Shaping a nanobody against an LTXXQ motif family protein

The starting design is a nanobody that rests against a helical surface of its target, an LTXXQ motif family protein from Aquificales. Binding here is a structure model's prediction, so every pose and outcome is computed rather than measured.

Target sequence: MERRKILSLILIFTFFFSSIKAQENKNCDSYLASYPDIIKVVLDNKDNLDLSQEQMESIESAISTYEPMILERKKQINQLQEKLNKLILEGGKSEDIKQIILKLAQLKAENLVLKIKEIREVQNSLTESQYKKILSLIEAKKI

Starting nanobody, numbered sequentially rather than by an antibody scheme: EVQLVESGGGVVQPGGSLRLSCVASRISSSFWAMAWYRQTPGNQRDWLATITRRGKANYADSVKGRFTVSRDNAKNTVYLQMNSLRPEDTALYYCRDLFLGYWGQGTLVTVSS

This is the structural model for those sequences.
């Protein structure tokens, strides 16, 4: 661990954390909706749930379809957030700022809808008993 | 712990070809959907291709017809064959395990004369 790289950390954190922009966005904005990571819980517990090969393939299909789309929308959100931050700092017109805010809200909503579609496909691949077990596991972690 | 290691990057002339490999180690999960991404300096990562365990592949429009993803499940390896390379293909190339969300460390591809 080179300490000289750590001293550049503040500047590099602002650059490097285009991948950690979620951390910066937490400070500047709230998420449109908060929900547990249902798919991660399913995958972490696949053996305990006795997921069949067909169920795993259905989950694979959902993830392969939606995750690239979700990441692409995250990129657009990040770019527009950076544009908004610049416009605010430069004293941009209130109407221009409003239009960017509205577009951000739209993109975040569309991204959440994509995630919900992914979750629905995973839920539909599970039996009722398997899904009830997932819900129990999610409740157990809230403490 | 899952570890992804990319290799096969290097310097190539425009029009050339390269084959990248991504080896997944310490896999307990039977090696499901995998993807390739790339990143240029100052930019975010771009999706290139996804491949399912049975070999179904999808491609970004920017690389369709030039890049081919394939896999060898016995070796826990995913490949990216890159043909007709262009200077704009210069980037750090990453593989990703889509189930676990893990990234490899990347392998550098430079396309210049």
């Amino acid at each position: 661990m080179e300490r000289r790289k750590i001293l550049s950390l503040i500047l590099i954190f602002t650059f490097f954390f285009s991948s950690i922009k979620a951390q910066e966005n937490k400070n500047c904005d709230s998420y449109l909706a908060s929900y547990p990571d249902i798919i991660k819980v399913v995958l972490d517990n696949k053996d305990n749930l006795d997921l069949s090969q067909e169920q795993m393939e259905s989950i694979e299909s959902a993830i392969s379809t939606y995750e690239p789309m979700i990441l692409e929308r995250k990129k657009q959100i990040n770019q527009l957030q950076e544009k908004l931050n610049k416009l605010i700092l430069e004293g941009g017109k209130s109407e221009d700022i409003k239009q960017i805010i509205l577009k951000l809200a739209q993109l975040k909503a569309e991204n959440l809808v994509l995630k919900i579609k992914e979750i629905r496909e995973v839920q539909n691949s599970l039996t009722e008993s398997q899904y009830k077990k997932i819900l129990s596991l999610i409740e157990a972690k809230k403490i | 712990e899952v570890q992804l290691v990319e290799s096969g990057g290097g310097v190539v002339q425009p029009g050339g070809s390269l084959r990248l490999s991504c080896v997944a180690s310490r896999i307990s999960s039977s090696f499901w959907a995998m993807a390739w991404y790339r990143q240029t300096p100052g930019n975010q990562r771009d999706w290139l291709a996804t491949i399912t365990r049975r070999g179904k592949a999808n491609y970004a429009d920017s690389v369709k017809g030039r890049f081919t993803v394939s896999r060898d499940n016995a070796k826990n390896t995913v490949y990216l064959q890159m043909n007709s390379l262009r200077p704009e293909d210069t980037a750090l190339y990453y593989c990703r395990d889509l189930f676990l969300g893990y990234w490899g460390q990347g392998t550098l591809v430079t396309v210049s004369s």

The binder's loops gather around the target's Glu60. In CDR1, Trp32 lies against target Met56, Glu57 and Glu60. The backbones of binder Ala33 and Arg53 hydrogen-bond to Glu60, and binder Arg54 forms a salt bridge with Glu57. Further along, the nanobody's framework meets target Pro68, Leu71, Lys75 and Asn78. Every swap is made in the binder, and each design is compared with the parent, the best design so far.

What happens with leucine in place of both Phe31 and Phe99? The design ranks higher and becomes the parent. Position 31, in CDR1, makes no steady contact either way. In CDR3, Leu99 keeps the phenylalanine's packing against target Leu43, Glu60 and Ile63 but gives up Met56. A smaller hydrophobic side chain may fit this patch more comfortably, though neither swap is tested alone.

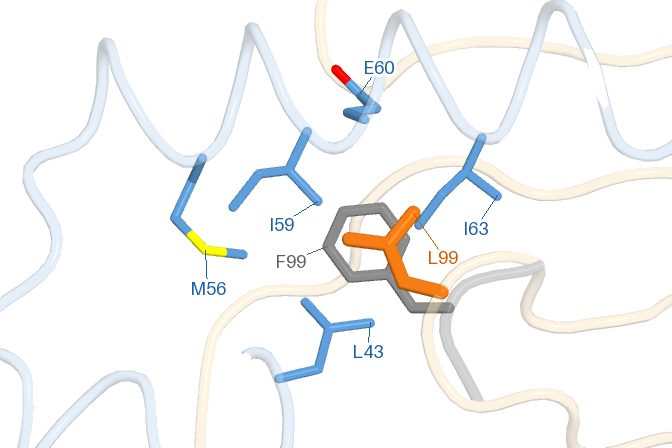
Leucine in place of Phe99 beside target Leu43, Met56, Ile59, Glu60 and Ile63, with the old side chain gray, the new one orange and the target's residues blue. Each close-up shows one of several predicted models, with close polar atoms joined by dashes; the text goes by what most predictions agree on, which may be fewer bonds.

How does CDR2 fare with arginine in place of Thr52 and isoleucine in place of Ala57? Predicted binding is improved, and both swaps carry forward. Thr52 only rests on target Glu60, whereas Arg52 also reaches Ser61 and Ser64 and hydrogen-bonds to them. A long hydrogen-bond donor plausibly suits this polar, acidic stretch. Binder position 57 has no steady contact before or after, but an indirect contribution remains possible.

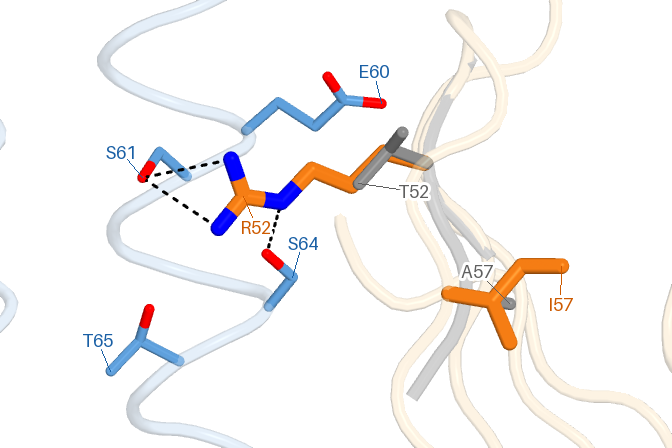
Arginine in place of Thr52 and isoleucine in place of Ala57 near target Glu60, Ser61, Ser64 and Thr65, with the old binder laid onto the new pose.

What about histidine in place of Arg53 and valine in place of Arg54? This design ranks far lower, with no reliable pose, so the parent stays. Valine cannot form the salt bridge that Arg54 makes with target Glu57, and removing both positive charges probably makes CDR2 a poorer match for the acidic helix.

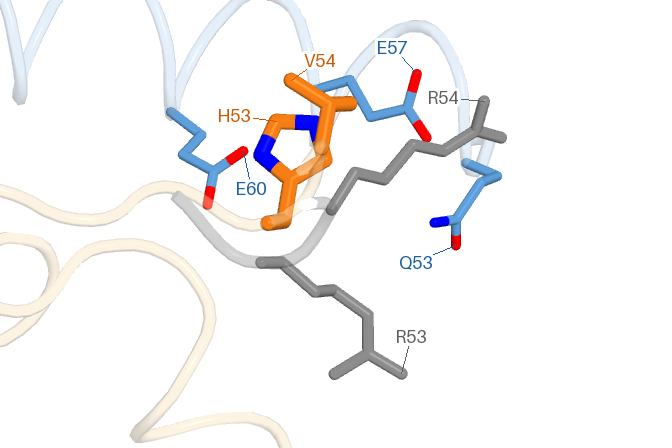
Histidine in place of Arg53 and valine in place of Arg54, laid onto the parent's pose near target Gln53, Glu57 and Glu60.

Can the binder take glutamate in place of Arg53 and glycine in place of Leu98? The pair is expected to reduce affinity sharply and is dropped. The model cannot place this binder with confidence. Glutamate may be repelled by target Glu60, while glycine removes the CDR3 side chain that lies against target Ser64. Either could be responsible.

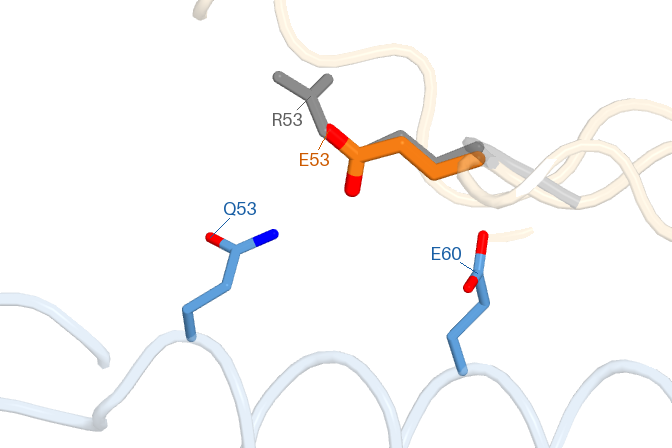
Glutamate in place of Arg53, laid onto the parent's pose near target Gln53 and Glu60.

What follows from threonine in place of Arg53 and glutamine in place of Leu100? Predicted binding is essentially unchanged, and the parent is kept. Thr53 preserves the backbone hydrogen bond to target Glu60 and also rests against it. Gln100 grazes target Leu43, where the leucine has no steady contact. Position 53 therefore seems able to do without arginine, perhaps because its bond comes from the main chain.

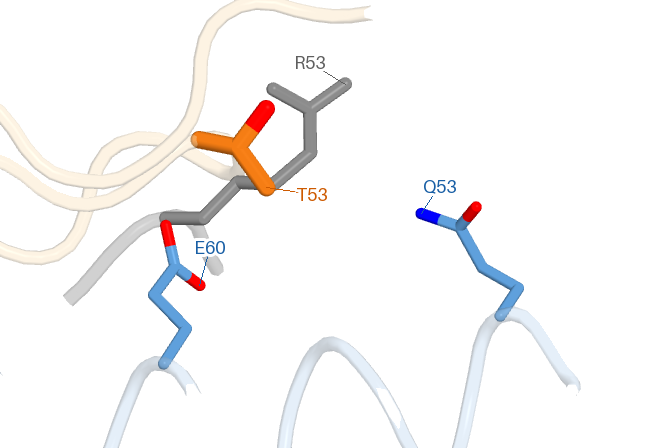
Threonine in place of Arg53 beside target Gln53 and Glu60.

How about serine in place of Arg52 and tryptophan in place of Leu99? The ranking falls steeply, no dependable pose emerges, and neither swap is kept. Serine is probably too short to reach target Ser61 and Ser64 as arginine does, and tryptophan may crowd the patch at target Leu43 and Ile63.

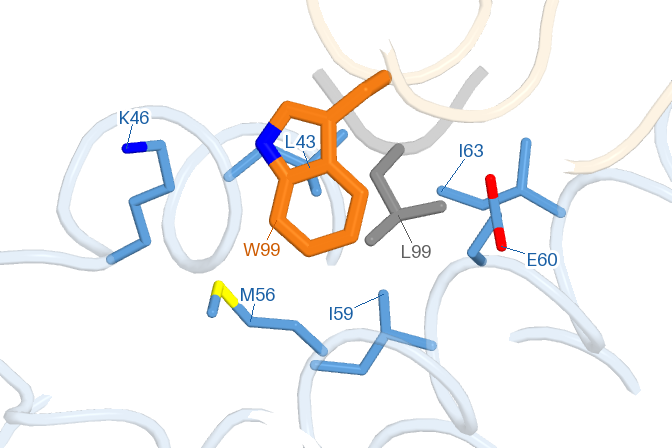
Tryptophan in place of Leu99 among target Leu43, Lys46, Met56, Ile59, Glu60 and Ile63.

And valine in place of Arg52 with aspartate in place of Leu99? Predicted binding is greatly reduced, so the parent stands. The binder adopts a different pose, with Val52 against target Asn48 and Asp99 in a salt bridge with target Lys133. The original site probably disfavors both swaps, since valine has no side-chain donor for the serines, and aspartate brings negative charge to a hydrophobic patch beside Glu60.

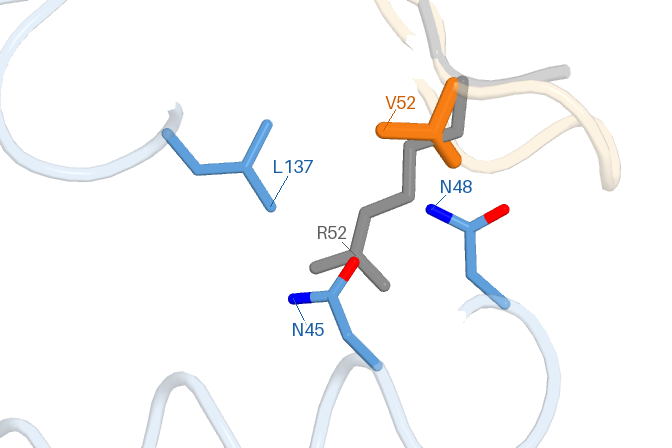
Valine in place of Arg52 near target Asn45, Asn48 and Leu137, with the old binder laid onto the new pose.

What comes of valine in place of Ser29 and asparagine in place of Trp32? This CDR1 design ranks far below the parent and is set aside, its placement uncertain. Ser29 only brushes target Lys46, but Trp32 spreads across Met56, Glu57 and Glu60. Losing that broad ring is the likelier cause, as a small polar side chain cannot cover the same surface.

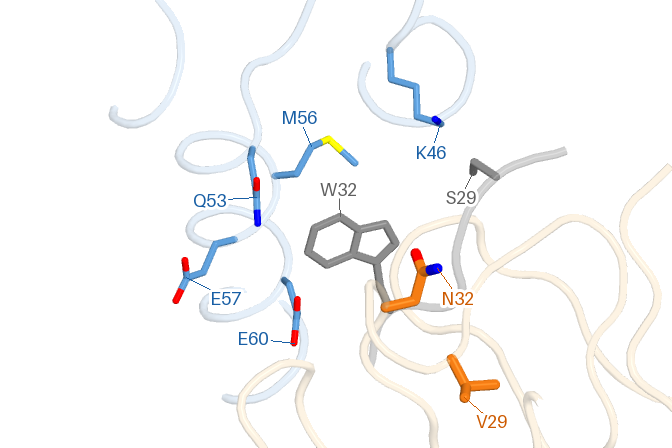
Asparagine in place of Trp32 and valine in place of Ser29 near target Lys46, Gln53, Met56, Glu57 and Glu60.

Does anything change with glutamine in place of Ser29 and threonine in place of Leu98? The design ranks about level with the parent, which remains. Gln29 makes fuller contact with target Lys46, and Thr98 leans on target Glu67 where the leucine meets Ser64. Binder Arg96 gains a salt bridge to Glu67, while binder Trp103 loses its contact with target Leu71. These gains and losses may cancel out.

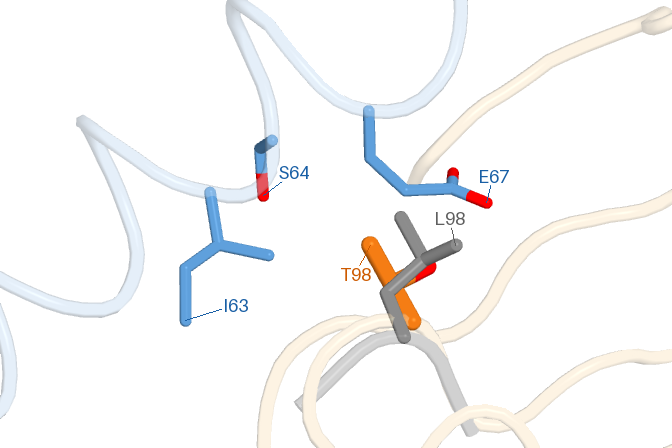
Threonine in place of Leu98 beside target Ile63, Ser64 and Glu67.

What is the effect of isoleucine in place of Ser29 and threonine in place of Arg96? A large drop in affinity is predicted, with no trustworthy pose, and both swaps are discarded. The parent's contacts do not explain this, because Ser29 merely grazes target Lys46 and Arg96, in CDR3, hardly reaches target Leu71.

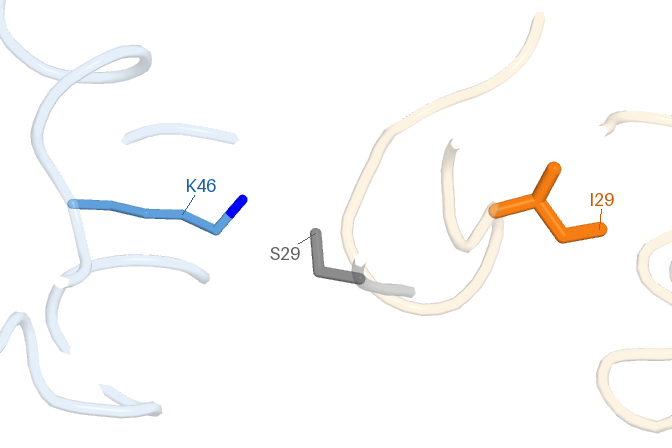
Isoleucine in place of Ser29, laid onto the parent's pose near target Lys46.

What if the binder has tryptophan in place of Ser29 and asparagine in place of Trp32? It ranks far lower, finds no convincing pose and is not carried forward. A ring at position 29, near target Lys46, apparently cannot substitute for the one covering Met56, Glu57 and Glu60. Both Asn32 designs fare badly, which points toward Trp32, although both also put a hydrophobic residue at 29.

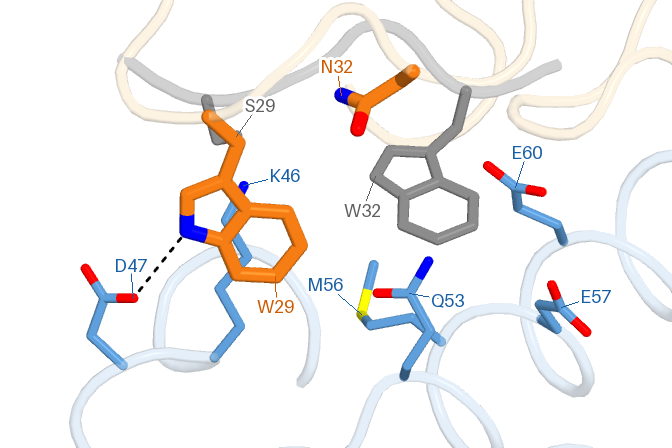
Asparagine in place of Trp32 and tryptophan in place of Ser29 near target Lys46, Asp47, Gln53, Met56, Glu57 and Glu60.

How does CDR3 respond to serine in place of Leu100 and glutamine in place of Gly101? The pair is expected to enhance affinity, and this design becomes the parent. Neither old residue has a steady contact, nor does Ser100, and Gln101 only skims target Glu67. The contacts explain little, though polar residues may suit this part of the loop. In the new parent, Ser29 hydrogen-bonds to target Lys46.

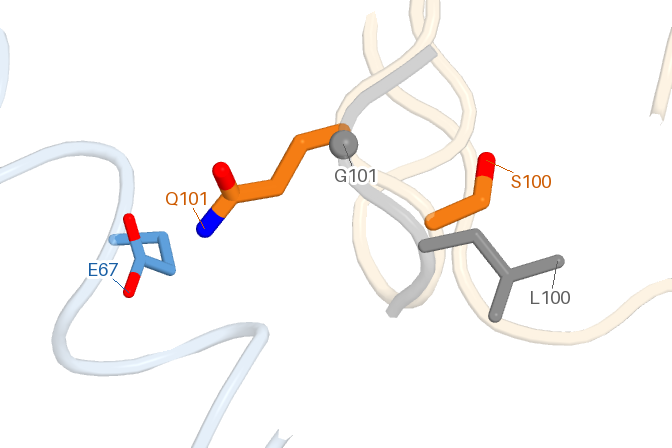
Glutamine in place of Gly101 and serine in place of Leu100 near target Glu67.

What results from glutamine in place of Ser29 and glycine in place of Ala33? Predicted binding is reduced, and the parent is retained. Gln29 loses the serine's hydrogen bond to target Lys46. Gly33 keeps the backbone bond to target Glu60 but lacks alanine's packing against it, and framework hydrogen bonds to target Lys75 also disappear. Gln29 is tolerated in an earlier design, which casts suspicion on glycine, but that comparison uses a different parent and partner swap.

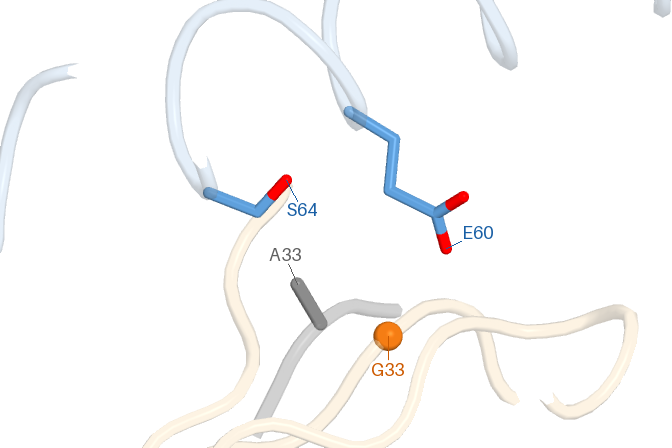
Glycine in place of Ala33 beside target Glu60 and Ser64.

What about valine in place of Ala33 with glycine in place of Leu98? The design falls far down the ranking, lacks a reliable pose and is left behind. A branched side chain may crowd the backbone's approach to target Glu60. Glycine again removes the packing on target Ser64, and since it also appears in an earlier poorly ranked design, valine cannot be singled out.

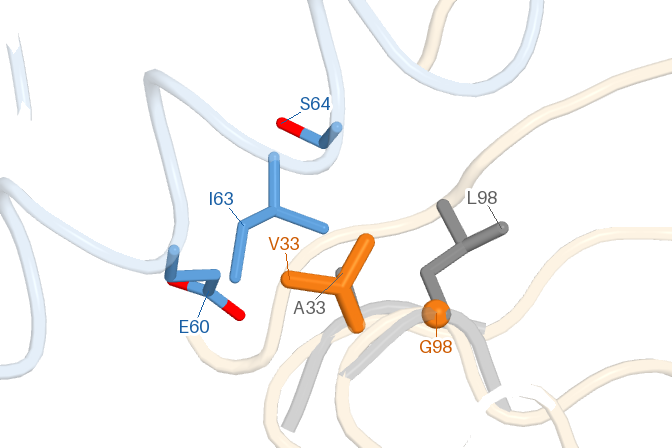
Valine in place of Ala33 and glycine in place of Leu98, laid onto the parent's pose near target Glu60, Ile63 and Ser64.

How do arginine in place of Trp32 and leucine in place of Arg52 fare? Predicted binding is much reduced, so the parent holds. The pose shifts, Arg32 has no steady contact, and Leu52 retains only a light touch on target Glu60, losing Ser61 and Ser64. Binder Arg53 and Arg96 gain salt bridges to target Glu60 and Glu67, but these apparently cannot make up for the lost packing and hydrogen bonding.

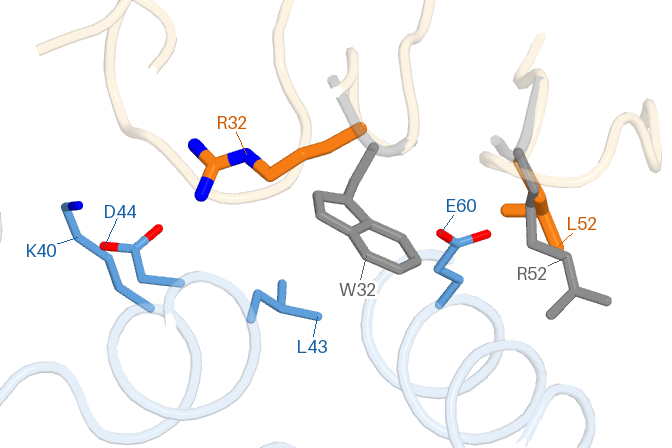
Arginine in place of Trp32 and leucine in place of Arg52 with target Lys40, Leu43, Asp44 and Glu60, the old binder laid onto the new pose.

What happens with histidine in place of both Ala33 and Arg54? The design ranks far lower and is not adopted. The binder takes another pose, in which His33 meets target Ser61 instead of Glu60, and His54 hydrogen-bonds to target Glu54 instead of pairing with Glu57. Histidine may be too bulky at 33 and, being mostly neutral, a poor substitute for arginine at 54.

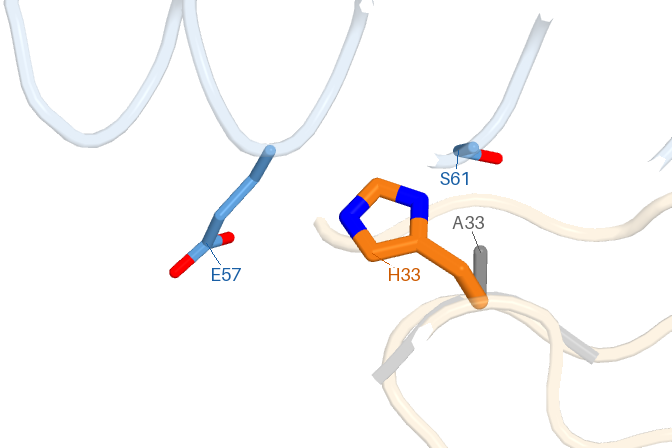
Histidine in place of Ala33 near target Glu57 and Ser61, with the old binder laid onto the new pose.

The best design overall carries Leu31, Arg52, Ile57, Leu99, Ser100 and Gln101. It ranks far higher than the start, and its interface is predicted with confidence.

Final nanobody: EVQLVESGGGVVQPGGSLRLSCVASRISSSLWAMAWYRQTPGNQRDWLATIRRRGKINYADSVKGRFTVSRDNAKNTVYLQMNSLRPEDTALYYCRDLLSQYWGQGTLVTVSS

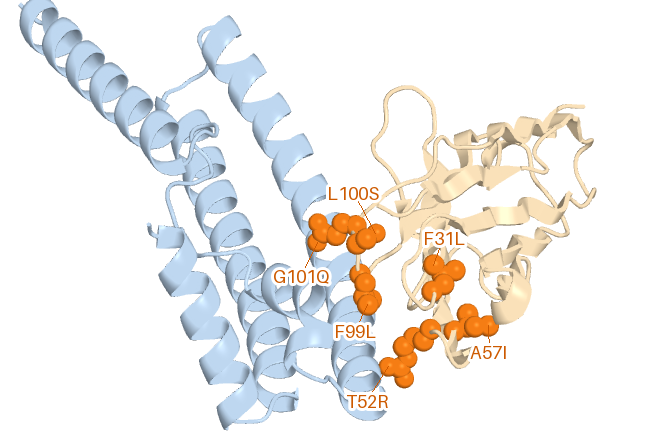
The whole final complex, with the target pale blue, the binder pale orange and the side chains that differ from the start as orange spheres.

The predictions favor a binder built around the target's Glu60. That means a broad aromatic side chain at binder position 32, alanine at 33, and backbone hydrogen bonds from 33 and 53. Arginine is favored at 52, reaching target Ser61 and Ser64, and at 54, pairing with Glu57. Leucine at 99 suits target Leu43 and Ile63, while polar residues are favored at binder 100 and 101. The unchanged framework supplies aromatic packing on target Pro68 and Leu71 and polar contacts with Lys75 and Asn78.

The predictions disfavor designs that replace Trp32, Ala33, Arg52 or Arg54, or that carry a hydrophobic residue at 29, glutamate at 53, threonine at 96, glycine at 98, or tryptophan or aspartate at 99. Because the swaps come in pairs, each preference for a single position remains an inference.